# Side-chain edits to a minibinder against SecB

An exposed strand beside a helical surface asks two kinds of chemistry of a binder. The strand offers backbone hydrogen bonds, which demand close alignment, while the helices present a mixture of oily, polar and charged side chains. This was the problem posed to a 64-residue minibinder by a site on the protein-export protein SecB from Rhodospirillales.

Target sequence: MANTPETTSGNGEGAAAAPGTGDGAPAQPPLTINAQYIKDLSFEAPSAPGIFKEMQNRQPDINVNVNVQATPLGDNAYEVVLVTRAECKLAESTAFLTELSYGGVFTLNVPQEHLRPVLLIECPRILFPFARHILANTTREGGFLPLMLGPIDFVAMYQRHAQQQQDQQQAAAGGDQGGSVA

Starting binder: GVKNYRYYEDEDGNEYYAYYEYNPDDGKFYLARFREDPDGTVTIDIDVRKEEPTDEQFERFYFQ

Computed backbone of the complex, before any changes:
Amino acid sequence: MANTPETTSGNGEGAAAAPGTGDGAPAQPPLTINAQYIKDLSFEAPSAPGIFKEMQNRQPDINVNVNVQATPLGDNAYEVVLVTRAECKLAESTAFLTELSYGGVFTLNVPQEHLRPVLLIECPRILFPFARHILANTTREGGFLPLMLGPIDFVAMYQRHAQQQQDQQQAAAGGDQGGSVA
Amino acid sequence: GVKNYRYYEDEDGNEYYAYYEYNPDDGKFYLARFREDPDGTVTIDIDVRKEEPTDEQFERFYFQ
Repeated sequence: MANTPETTSGNGEGAAAAPGTGDGAPAQPPLTINAQYIKDLSFEAPSAPGIFKEMQNRQPDINVNVNVQATPLGDNAYEVVLVTRAECKLAESTAFLTELSYGGVFTLNVPQEHLRPVLLIECPRILFPFARHILANTTREGGFLPLMLGPIDFVAMYQRHAQQQQDQQQAAAGGDQGGSVA
Repeated sequence: GVKNYRYYEDEDGNEYYAYYEYNPDDGKFYLARFREDPDGTVTIDIDVRKEEPTDEQFERFYFQ
């Protein structure tokens, strides 16, 4: 009974076509999440089980690093990888070390001036709660209190970065103090 | 506010921006480093710490 789509299947208007649109250039969503996946996950607790008693008596020093990188895949698709590295130490002893590389494939249909904000704000914001959950579960399974990553304000970081770039461009355009910034 | 803002361009044309900022909501310091390649690719590194970074610690983060 699925007889209807065959008559129009030969009428592709190129890669911009969306299903079910017949009036002209089909609408496409500005952002599509095609896949999400763990690329790499590691956890080490080199001082277990002795460290667990010491954890009761001392405050740990936890250092977190987050890295975001977007790689073009073609056809307006990008892989965005959110890498989170966390090290928990008691004085000189490593309680745990964990690293998660969490990826997503995103298809973007946005104007070119919006690509950078989407890739640097929206995509990592989408991935971050999943990465937070995985790391919390991983550290809990390691015998520690779950590591709960605080929120990262990707909007504020992007806005501060964009403001500094504007200040550099304005200085260069005014010919006042030529920086190396184009 | 933003502190210790740095900018650098290497011989390949990659641009690097770094700074740190105190977040009063959670009482932590956020170090941020942006790398921008000539092809438009941007990489963000973020370190979250309880204590204000020393100049040496910030330089290690910036030049990593």

All structures here were modeled, and the effects on binding were estimated from them without any experimental test.

In the starting model, the binder's fourth strand paired with target Val64, Val66 and Val68. Other binder side chains reached helical target residues, including Arg116, Leu120, Arg160 and His161. Each step made one edit to the template, meaning the best design up to that point, and was judged against it.

## Step 1: Tyr17Thr

Tyr17Thr, in the binder's second strand, left predicted binding about the same. Tyrosine had rested against target His161 and Gln165. The smaller threonine kept only His161 but formed a hydrogen bond to it, while binder Asp45's neighbor Ile44 gained contacts along the target strand and binder Glu36 lost its bond to His161. Gains and losses may have canceled, and the template stayed as it was.

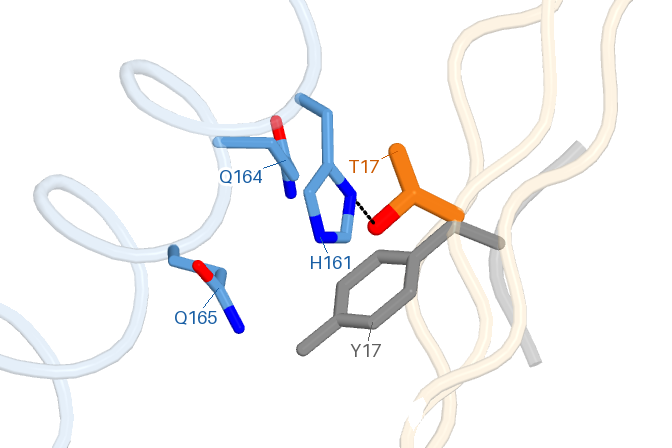
Tyr17Thr near target His161, Gln164 and Gln165, with the old side chain in gray, the new one in orange and target residues in blue. Throughout, dashed lines are the polar contacts of just the one model drawn; the description keeps to bonds found in a majority of the models.

## Step 2: Val2Gln

The loop edit Val2Gln made no appreciable difference to predicted binding. Valine had leaned on target Arg160, whereas glutamine found no lasting partner, suggesting that this contact near the binder's terminus contributed little. Valine was retained.

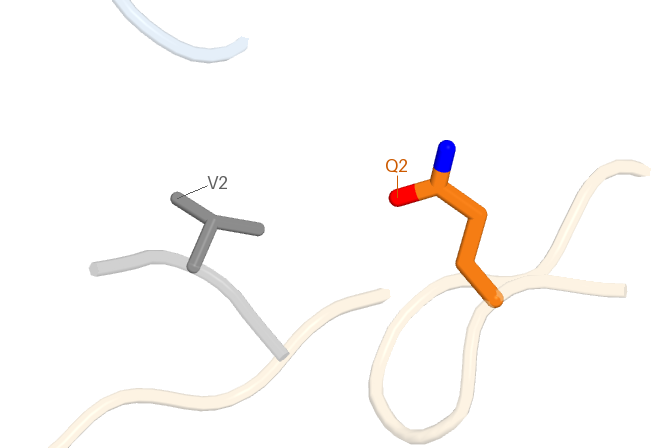
Val2Gln, with the old binder laid onto the new pose and no target residue close enough to be drawn.

## Step 3: Asp45His

In the fourth strand, Asp45His was predicted to diminish binding. Aspartate had touched target Asn67 and hydrogen-bonded to it. A bulkier, mostly neutral ring might suit that polar spot less well, but the variant could not be placed reliably on the target, so the cause remained uncertain. The edit was dropped.

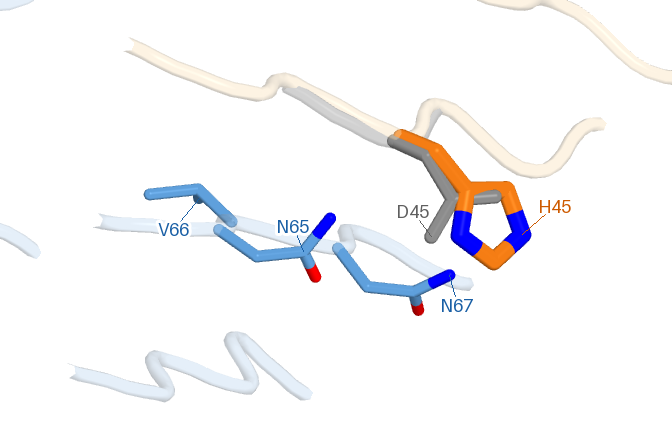
Asp45His beside target Asn65, Val66 and Asn67.

## Step 4: Tyr17Trp

Tyr17Trp was predicted to boost binding greatly, and this variant became the template. Tryptophan met the same target residues as tyrosine, His161 and Gln165, and its larger ring system may have covered them more fully.

Contacts also shifted elsewhere. Binder Val42 reached target Leu119, binder Thr43 hydrogen-bonded to target Gln69, and binder Ile44 traded target Leu120 for Val68. Binder Phe34 lost contact with target Met157, and binder Glu36 lost its bond to His161. Since threonine had matched tyrosine, size alone was an incomplete explanation, and a resettling of the whole sheet may have contributed.

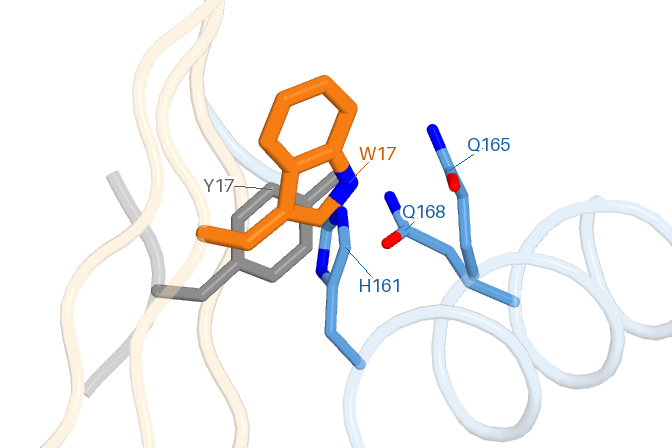
Tyr17Trp with target His161, Gln165 and Gln168.

## Step 5: Phe34Glu

Phe34Glu, in the third strand, sharply diminished predicted binding. The phenyl ring had nestled among target Leu120, Tyr158 and His161. Glutamate gave up all three for a salt bridge to target Arg116. That ion pair probably could not repay the loss of nonpolar packing, especially as a charged group is costly to remove from water. The template kept phenylalanine.

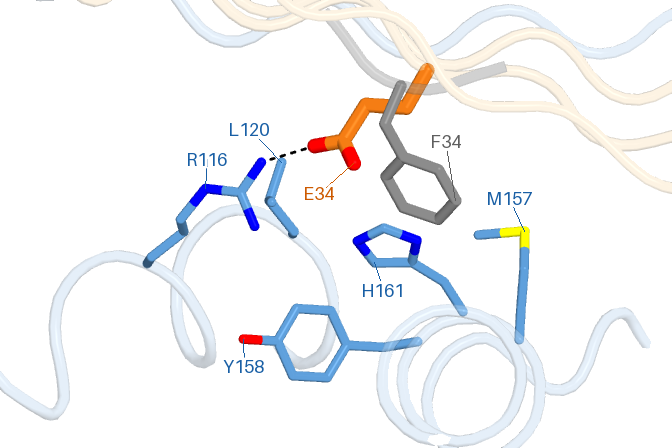
Phe34Glu with target Arg116, Leu120, Met157, Tyr158 and His161.

## Step 6: Thr43Trp

The fourth-strand edit Thr43Trp was predicted to diminish binding substantially and was set aside. Threonine had both touched target Gln69 and hydrogen-bonded to it. Tryptophan preserved the contact without the bond, and neighboring binder Val42 lost touch with target Leu119. Threonine's small hydroxyl-bearing side chain and its preference for strands likely suited this position better than bulk did.

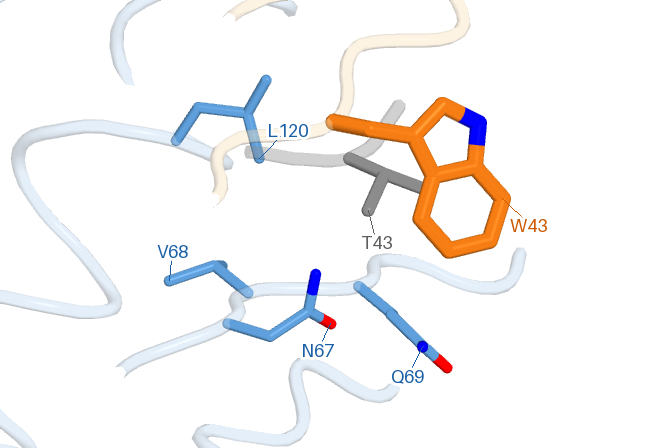
Thr43Trp alongside target Asn67, Val68, Gln69 and Leu120.

## Step 7: Phe34Thr

With Phe34Thr, predicted binding was greatly diminished. No dependable bound arrangement emerged, so threonine's contacts could not be assigned. It was plausibly too short to span target Leu120, Tyr158 and His161 as phenylalanine had. Both replacements thus pointed to a need for a large nonpolar surface, and Phe34 stayed.

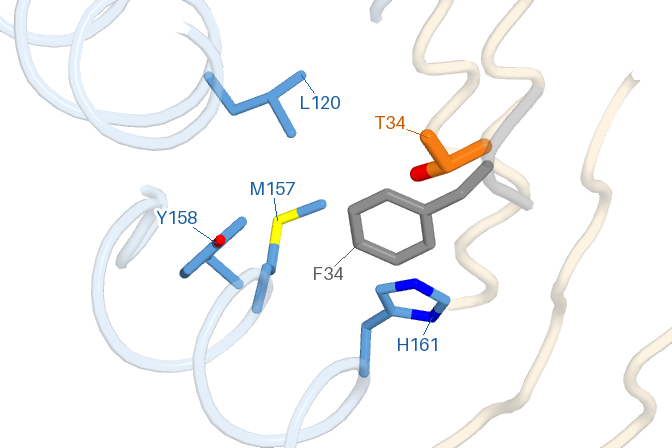
Phe34Thr with target Leu120, Met157, Tyr158 and His161.

## Step 8: Asp47Asn

Asp47Asn, toward the end of the fourth strand, was predicted to diminish binding markedly. In the template, aspartate had only grazed target Val64 and Asn65. Asparagine made hydrogen bonds to target Asn63, Asn65 and the backbone of Val64.

These local gains did not explain the result. Farther away, binder Phe34 lost its packing with target Leu120, as did binder Glu36 with target Arg116, so removing the charge may have altered how the binder sat. The edit was not kept.

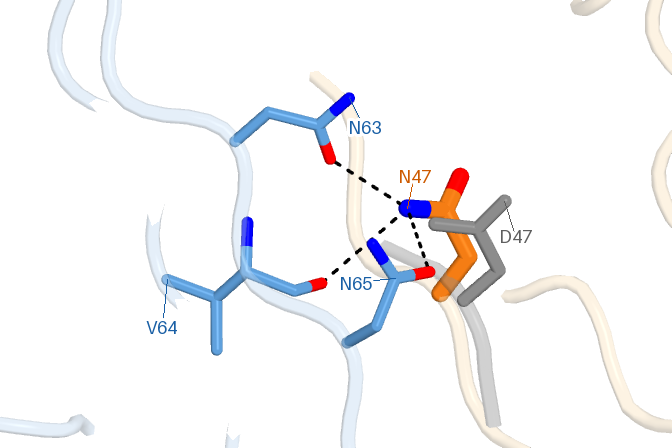
Asp47Asn beside target Asn63, Val64 and Asn65.

## Step 9: Val48Ile

Val48Ile was predicted to boost binding and joined Trp17 in the template. Valine had made only glancing contact with target Val64, whereas isoleucine restored the backbone hydrogen bond seen there in the starting model. Because that bond involved no side-chain atoms, the effect was presumably indirect: a slightly larger, still branched side chain may have steadied the end of the fourth strand. Binder Tyr5 meanwhile lost contact with target Gln168.

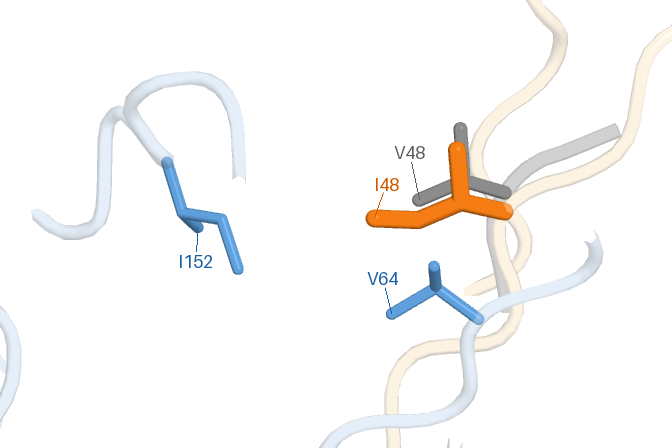
Val48Ile with target Val64 and Ile152.

## Step 10: Thr41Ser

At the other end of that strand, Thr41Ser diminished predicted binding. Threonine had lain against target Gln69, but serine merely brushed target Ala70, Thr71 and Pro72. Binder Thr43 also lost its packing with Gln69, and binder Phe34 parted from target Leu120 and Tyr158. Threonine's methyl group may have helped seat the strand, and the template retained it.

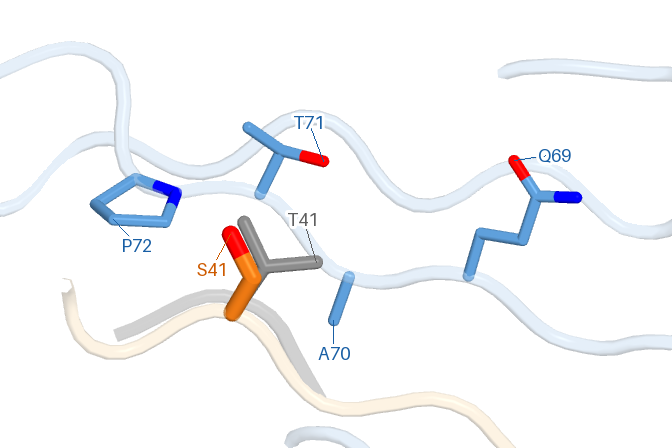
Thr41Ser near target Gln69, Ala70, Thr71 and Pro72.

## Step 11: Ile46Tyr

Ile46Tyr, also in the fourth strand, was predicted to diminish binding severely. Isoleucine had made backbone hydrogen bonds to target Asn65 and Val66 while fitting against Val66 and Met157. Tyrosine kept all of this and added target Ile152 and Phe154. However, binder Phe34, Glu36 and Val42 each lost a packing partner, which suggested that accommodating the ring displaced other parts of the sheet. Isoleucine remained.

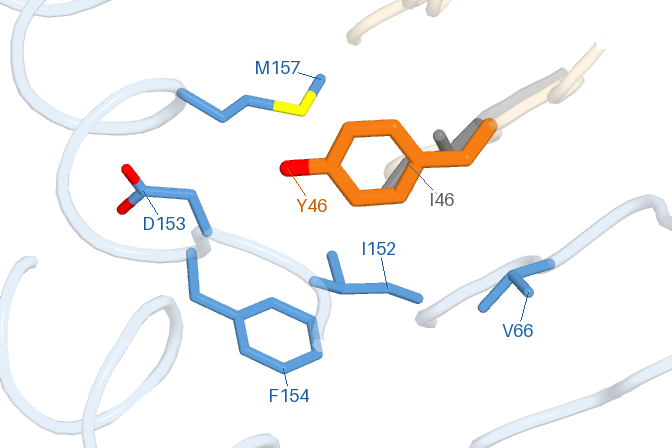
Ile46Tyr among target Val66, Ile152, Asp153, Phe154 and Met157.

## Step 12: Asp47Ser

Predicted binding was strongly diminished by Asp47Ser, which was discarded. Serine hydrogen-bonded to target Asn65, a residue aspartate had scarcely reached. Yet binder Phe34 lost target Leu120 and Tyr158, and binder Glu36 lost its packing with target Arg116. Two neutral replacements had now added local bonds and fared poorly. The negative charge may have mattered, although no direct charged partner was evident.

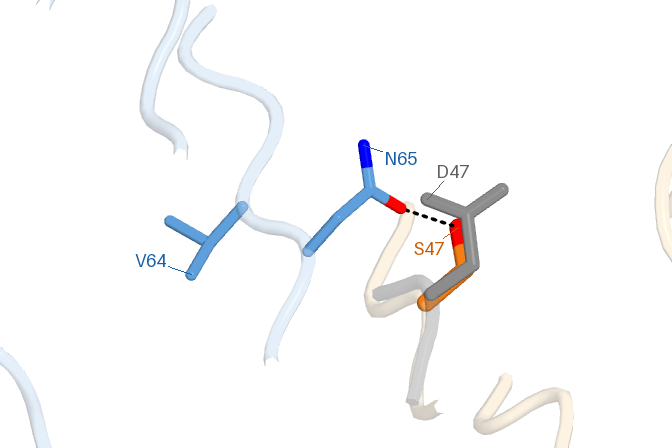
Asp47Ser beside target Val64 and Asn65.

## Step 13: Ile46Met

Ile46Met was predicted to diminish binding by a wide margin, leaving the template unchanged. Methionine preserved isoleucine's contacts and also reached target Ile152, but binder Phe34, Glu36 and Val42 lost packing with target Leu120, Arg116 and Leu119, respectively. Like tyrosine, methionine lacks a branch at the beta carbon, so isoleucine's compact, strand-favoring shape probably counted for more than extra reach.

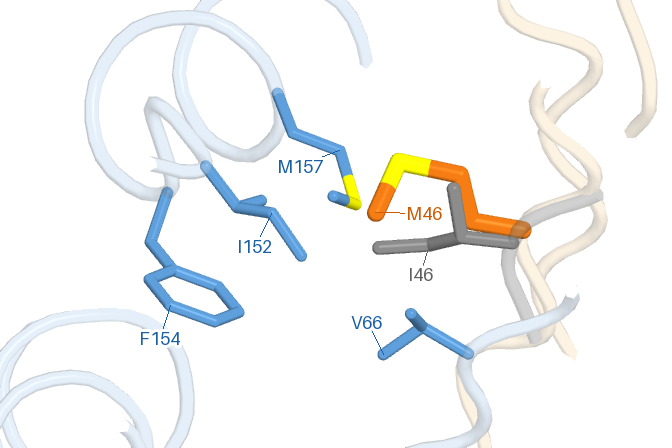
Ile46Met with target Val66, Ile152, Phe154 and Met157.

## Step 14: Glu36Asp

In the third strand, Glu36Asp boosted predicted binding and was carried into the template. Both acids lay against target Arg116 and formed a salt bridge with it, so the contacts did not explain the gain. With one fewer methylene group, aspartate may have sacrificed less freedom of motion in making the same ion pair.

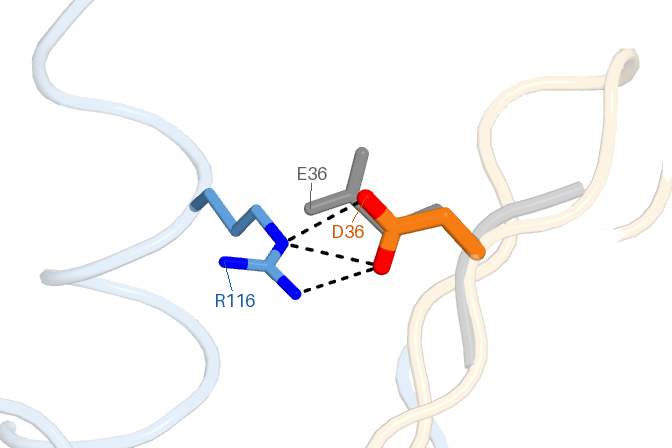
Glu36Asp beside target Arg116.

## Step 15: Val42Ser

The fourth-strand edit Val42Ser was predicted to diminish binding steeply and was not adopted. Valine had fitted against target Arg116, Leu119 and Leu120. Serine kept the backbone hydrogen bond to target Ala70 but touched only Leu120 of those three, and binder Phe34, Thr43 and Ile44 each lost a packing contact. A small polar side chain likely left this largely oily patch poorly covered.

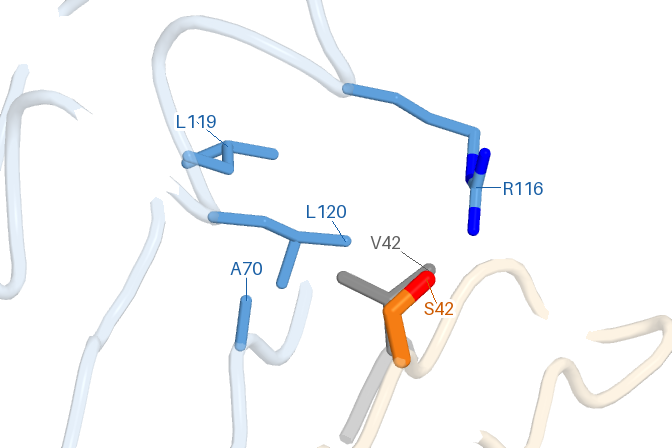
Val42Ser with target Ala70, Arg116, Leu119 and Leu120.

## The resulting design

The best design of the series combined Tyr17Trp, Glu36Asp and Val48Ile. It was predicted to bind far better than the start, and its interface was modeled with confidence.

Final binder: GVKNYRYYEDEDGNEYWAYYEYNPDDGKFYLARFRDDPDGTVTIDIDIRKEEPTDEQFERFYFQ

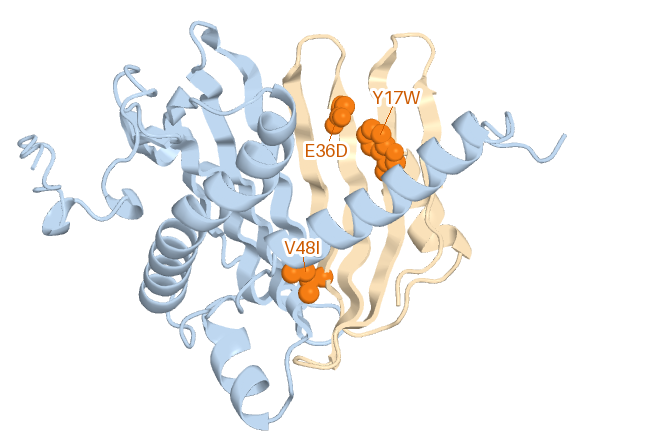
The whole final complex, with the target in pale blue, the binder in pale orange and side chains that differ from the start as orange spheres.

## What SecB asked of a binder

The predictions favored a strand whose backbone, at binder positions 42, 44, 46 and 48, paired with target Ala70, Val68, Val66 and Val64. Branched nonpolar side chains suited this row: valine at 42 and isoleucine at 46 and 48, alongside the unvaried Ile44. The alternating positions favored threonine at 41 and 43, against target Gln69, and aspartate at 45 and 47.

Facing the helices, the models preferred tryptophan at binder position 17 against target His161 and Gln165, phenylalanine at 34 among target Leu120, Tyr158 and His161, and a short acid at 36 beside target Arg116.

They disfavored polar replacements at binder positions 34 and 42, bulky rings at 43 and 45, longer side chains at 46, serine at 41 and neutral replacements at 47. Extra local contacts were a poor guide to predicted binding when they came at the expense of packing elsewhere in the sheet.